# Tuning an antibody against a Tistrella PqqD family protein

The starting design is an antibody Fv whose heavy chain (HC) and light chain (LC) both rest against a PqqD family protein from Tistrella.

Target sequence: MPITPETTVTRNDDLMIAEIDGEVVLMHVDKGNYYGLDQIGSDIWERMAGPVSVADLHAALVADYEGDAEEIRADLMELLERMAEHDLVRVAA

Starting design: VH: QVQLVQSGAEVKKPGASVKVSCKAFGYAFTYYTIHWVRQAPGQGLEWVGWIRPPNGDTNYAQKFQGRVTMTRDTSISTAYMELSRLRSDDTAVYYCARQAMLGKALDIWGQGTMVTVSS VL: DIQMTQSPSSVSASVGDRVTIACRASESIGMLLNWYQQRPGKAPQLLIYAANNLESGVPSRFSGSGSGTDFTLTINSLQPEDFATYYCQQAERDPVTFGGGTKLEIK

Numbering is sequential along each chain. At the centre, HC M101 and G103 form backbone hydrogen bonds with target D38 and G36, while HC L102 nestles against target Y35, L37, R82 and L88. CDR-H1 meets the target helix carrying E71, I72 and D75, and the LC reaches target N33 to Y35, R82 and H86.

All structures and outcomes here are computed predictions, plausible but untested by experiment. Each step mutates the baseline, the best design so far.

## Step 1: HC A to G at position 28

HC A28 lies against target E71 and I72, and its backbone hydrogen-bonds to target D75. Would the antibody bind better or worse with glycine?

Prediction: Far worse, so alanine stays. The model cannot place this variant reliably. Losing the methyl group may cost packing and loosen the loop.

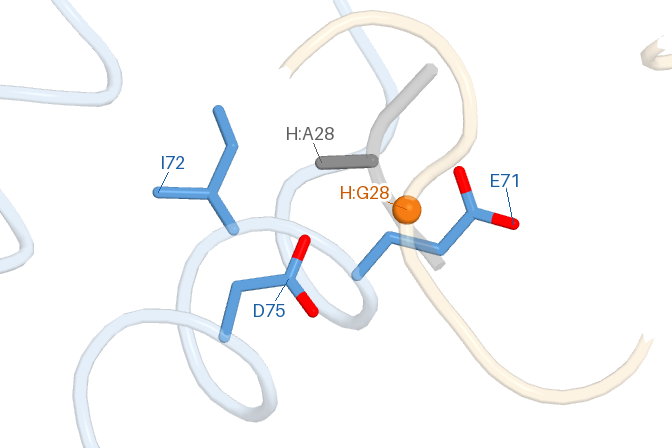
HC A to G at position 28, with the old side chain gray, the new residue orange, and target E71, I72 and D75 blue. These views use one predicted model apiece and draw its polar contacts as dashes; the description keeps to bonds found in a majority of the models.

## Step 2: LC G to L at position 30

LC G30, in CDR-L1, makes no consistent contact with the target. What is the call on leucine: keep, cut or indifferent?

Prediction: Keep; modelled binding improves, and this becomes the baseline. Leucine reaches target Y34, probably covering aromatic surface that glycine leaves exposed.

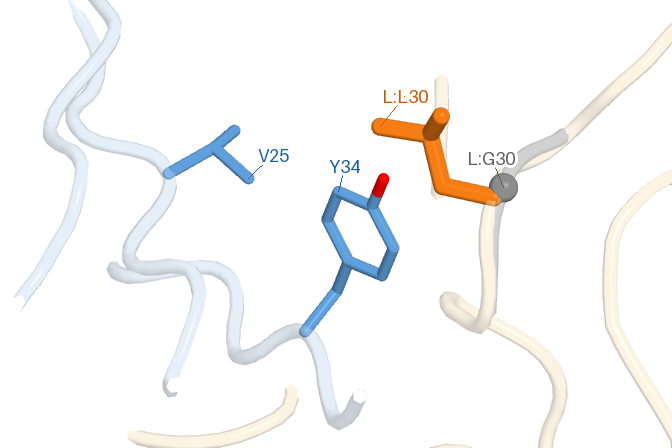
LC G to L at position 30, with target V25 and Y34.

## Step 3: LC A to Y at position 50

LC A50, in CDR-L2, only grazes target Y34 and Y35. Does tyrosine raise, lower or preserve binding?

Prediction: It sharply lowers predicted binding, so alanine stays. Tyrosine contacts target Y34, Y35 and G36 and hydrogen-bonds to the G36 backbone, but HC Y31 loses target L61 and HC T74 loses target E66. The bulky ring may shift the whole antibody.

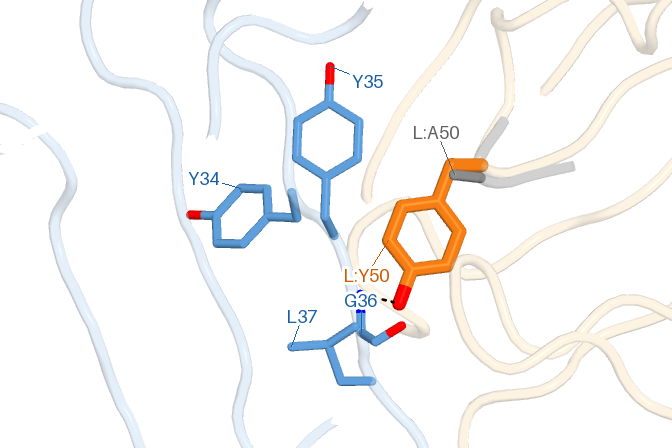
LC A to Y at position 50, with target Y34, Y35, G36 and L37.

## Step 4: HC Y to H at position 27

HC Y27, in CDR-H1, brushes target E71 and D75. Can the histidine variant out-bind the baseline?

Prediction: No, a tie is expected, and tyrosine stays. Histidine touches the same residues just as lightly, suggesting a peripheral position.

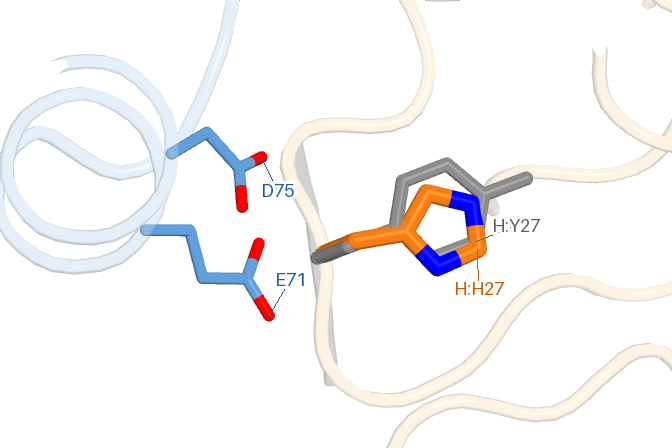
HC Y to H at position 27, with target E71 and D75.

## Step 5: HC K to R at position 104

HC K104, in CDR-H3, forms a salt bridge with target E23 and lies along target G36, L37 and D38. How does arginine affect affinity?

Prediction: Computed affinity decreases, so lysine stays. Arginine keeps the bridge and adds hydrogen bonds to the backbone of target V24 and L37, but loses the D38 contact. Its broader tip may fit less well despite the extra bonds.

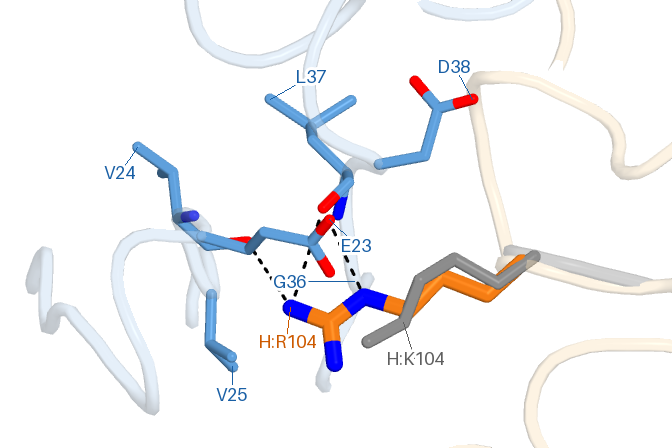
HC K to R at position 104, with target E23, V24, G36, L37 and D38.

## Step 6: HC Y to E at position 27

HC Y27 skims the acidic target residues E71 and D75. Would binding be better or worse with glutamate?

Prediction: Neither; it is expected to be similar, and the baseline stands. Glutamate also makes only glancing contact, perhaps too little for charge repulsion to matter.

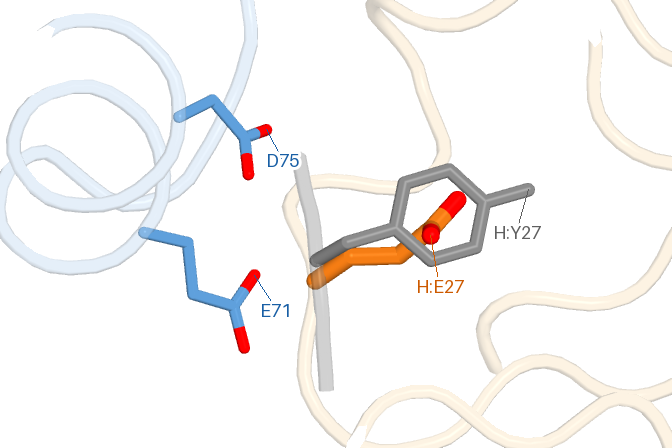
HC Y to E at position 27, with target E71 and D75.

## Step 7: LC M to Y at position 31

LC M31, in CDR-L1, rests on target N33 and Y34. Is tyrosine one to keep, cut or treat with indifference?

Prediction: Cut; modelled binding worsens greatly. Tyrosine retains target Y34 but loses N33, and HC R52 no longer lies against target Q39. A rigid ring probably cannot follow this surface as a flexible chain does.

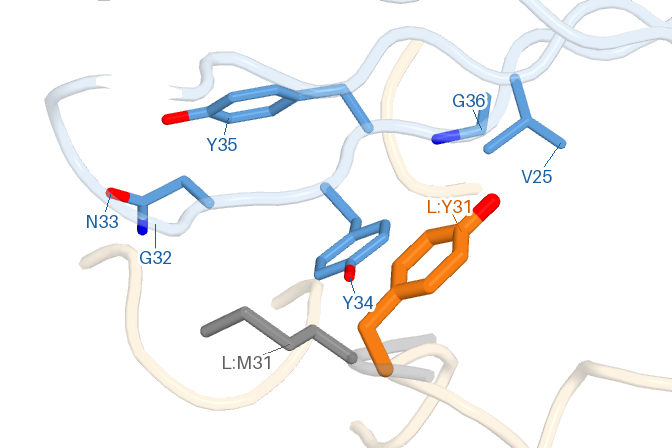
LC M to Y at position 31, with target V25 and G32 through G36.

## Step 8: LC E to D at position 55

LC E55, in CDR-L2, forms a salt bridge with target R82. Does aspartate raise, lower or preserve binding?

Prediction: It preserves predicted binding, and glutamate stays. The shorter acid makes no lasting target contact, so the bridge seems to contribute little.

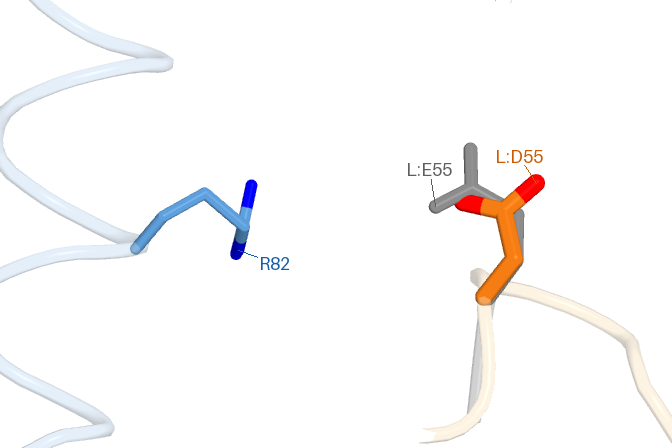
LC E to D at position 55, with target R82.

## Step 9: LC Y to R at position 49

LC Y49, a framework residue, hydrogen-bonds to target H86. Can the arginine variant out-bind the baseline?

Prediction: No, it is predicted to fall far short, and tyrosine stays. The modelled placement is too uncertain to read contacts from. Positive charge near target R82 is one possible cause.

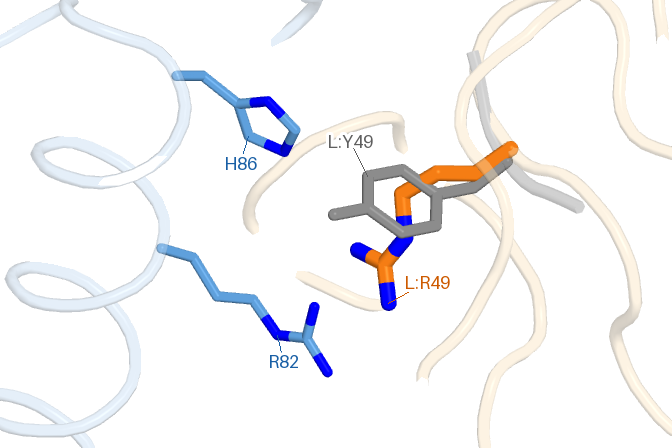
LC Y to R at position 49, with target R82 and H86.

## Step 10: LC E to I at position 92

LC E92, in CDR-L3, scarcely reaches target I20. What does isoleucine do to affinity?

Prediction: Computed affinity increases, and the mutation joins LC L30 in the baseline. Isoleucine settles against target I20, which likely prefers a hydrocarbon neighbour to a carboxylate.

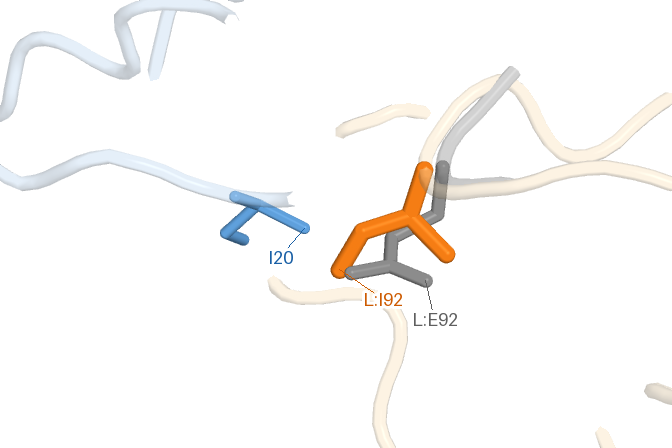
LC E to I at position 92, with target I20.

## Step 11: HC Y to W at position 32

HC Y32, in CDR-H1, leans on target D75. Would the antibody bind better or worse with tryptophan?

Prediction: Neither; similar binding is expected, so tyrosine stays. Tryptophan keeps the contact and adds a hydrogen bond to target D75, which may merely replace one with water.

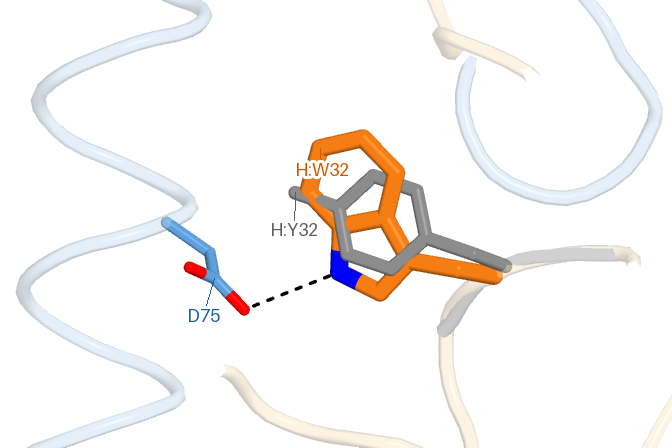
HC Y to W at position 32, with target D75.

## Step 12: LC E to V at position 55

LC E55 pairs its charge with target R82. What is the call on valine: keep, cut or indifferent?

Prediction: Indifferent; modelled binding is flat, and the baseline stands. Valine loses the bridge with no replacement contact, again suggesting that this pairing is dispensable.

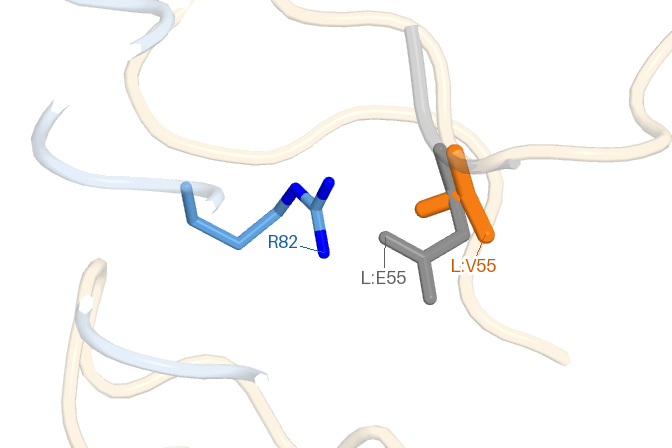
LC E to V at position 55, with target R82.

## Step 13: HC Q to V at position 99

HC Q99, in CDR-H3, has only faint contact with target D38. Does valine raise, lower or preserve binding?

Prediction: It preserves predicted binding, and glutamine stays. Valine is equally marginal, and HC M101 loses its packing against target D38 at no evident cost.

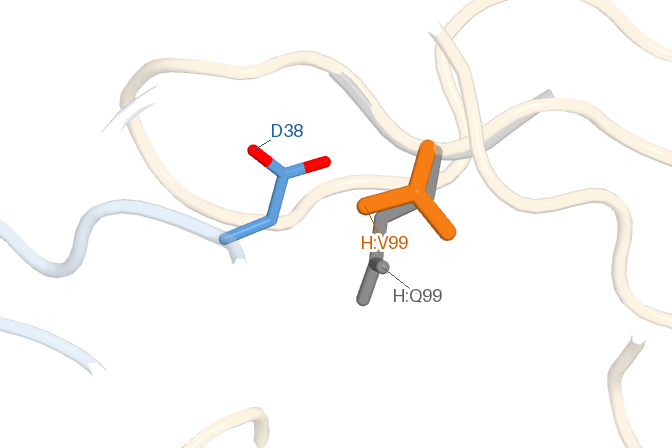
HC Q to V at position 99, with target D38.

## Step 14: LC N to I at position 53

LC N53, in CDR-L2, sits against target H86. Can the isoleucine variant out-bind the baseline?

Prediction: No, the model gives a tie, and asparagine stays. Isoleucine contacts target Y35 and H86, while the bridge from LC E55 to target R82 disappears. The contacts do not explain why the added packing brings no gain.

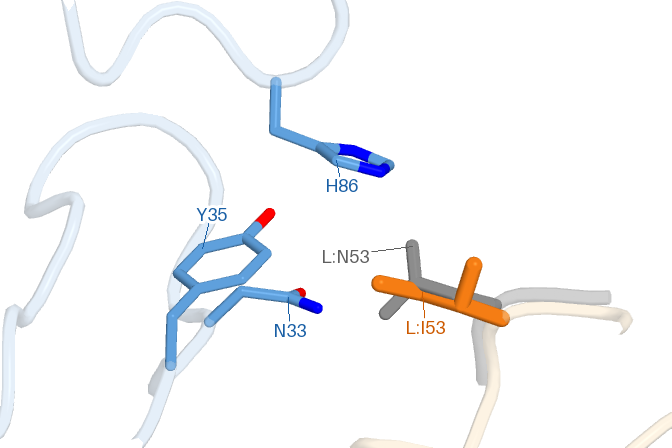
LC N to I at position 53, with target N33, Y35 and H86.

## Step 15: HC Y to L at position 31

HC Y31, in CDR-H1, contacts target I40, L61, Y65 and I72 and hydrogen-bonds to the L61 backbone. How does leucine affect affinity?

Prediction: Computed affinity increases, and leucine enters the baseline. It touches only target Y65 and I72. Elsewhere, HC L102 gains target M83, while HC R52 loses a hydrogen bond to target Q39 and HC M101 its packing against target D38. The smaller side chain may let the HC seat more comfortably.

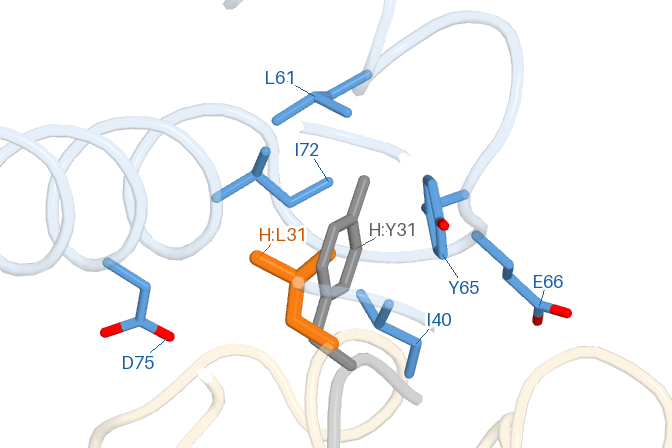
HC Y to L at position 31, with target I40, L61, Y65 and I72.

## Step 16: LC M to Q at position 31

LC M31 lies across target N33 and Y34. Would binding be better or worse with glutamine?

Prediction: Neither; it is expected to be similar, so methionine stays. Glutamine keeps both contacts and hydrogen-bonds to the target Y34 backbone. Together with step 7, this suggests that a slim, flexible shape matters more than polarity.

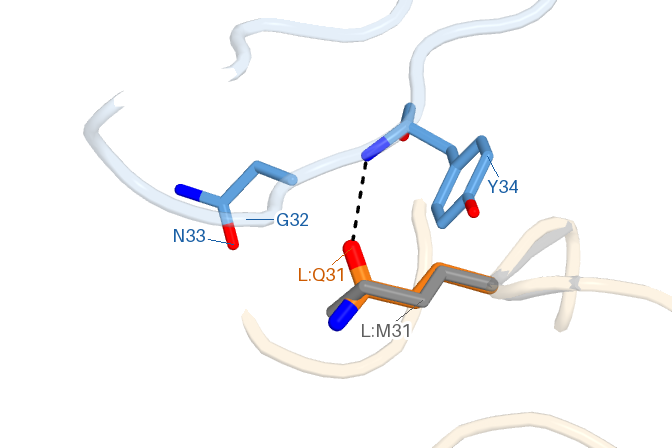
LC M to Q at position 31, with target G32, N33 and Y34.

## Step 17: LC I to L at position 92

LC I92 rests against target I20. What is the call on leucine: keep, cut or indifferent?

Prediction: Indifferent; modelled binding is flat, and isoleucine stays. Leucine also covers target I20, so either branching pattern seems to serve.

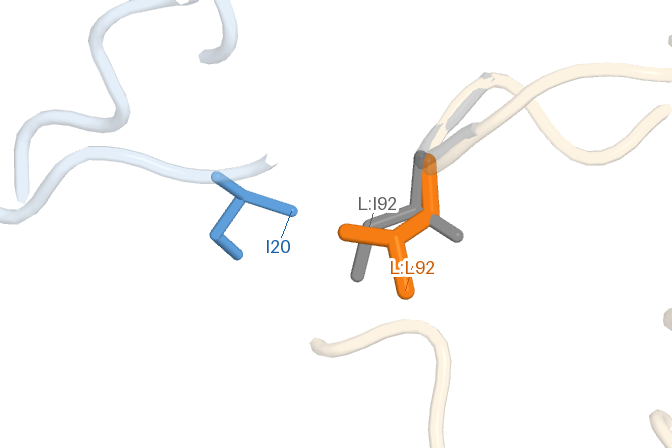
LC I to L at position 92, with target I20.

## The best design and what the target wants

The best design carries LC G to L at position 30, LC E to I at position 92 and HC Y to L at position 31. It ranks far above the start in predicted binding, with a confidently modelled interface.

Final design: VH: QVQLVQSGAEVKKPGASVKVSCKAFGYAFTLYTIHWVRQAPGQGLEWVGWIRPPNGDTNYAQKFQGRVTMTRDTSISTAYMELSRLRSDDTAVYYCARQAMLGKALDIWGQGTMVTVSS VL: DIQMTQSPSSVSASVGDRVTIACRASESILMLLNWYQQRPGKAPQLLIYAANNLESGVPSRFSGSGSGTDFTLTINSLQPEDFATYYCQQAIRDPVTFGGGTKLEIK

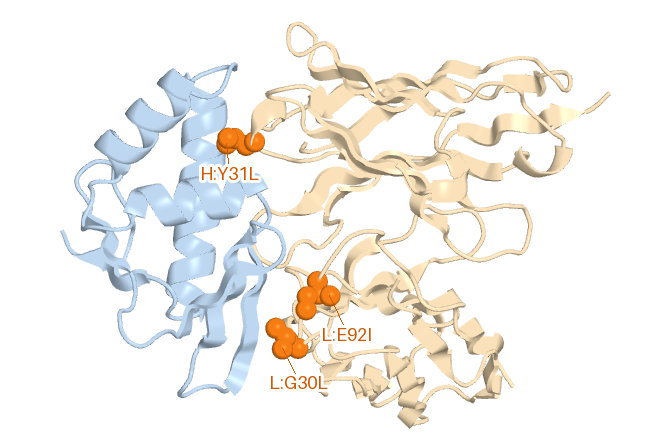
The whole final complex, with the target pale blue, the antibody pale orange and side chains that differ from the start as orange spheres.

The predictions favor keeping CDR-H3 at the centre, with backbone bonds to target G36 and D38, hydrophobic HC M101 and L102, and lysine rather than arginine at HC 104 facing target E23. Around it, they favor medium aliphatic side chains at LC 30 against target Y34, LC 92 against target I20, and HC 31 against target Y65 and I72.

They also favor alanine at HC 28 and LC 50, tyrosine at LC 49, and flexible methionine or glutamine at LC 31. The mutations tried at HC 27, 32 and 99 and LC 53 and 55 make little difference. The predictions weigh most heavily against glycine at HC 28, arginine at LC 49, and tyrosine at LC 31 or 50. Throughout, they appear to reward a suitable shape more than an extra hydrogen bond.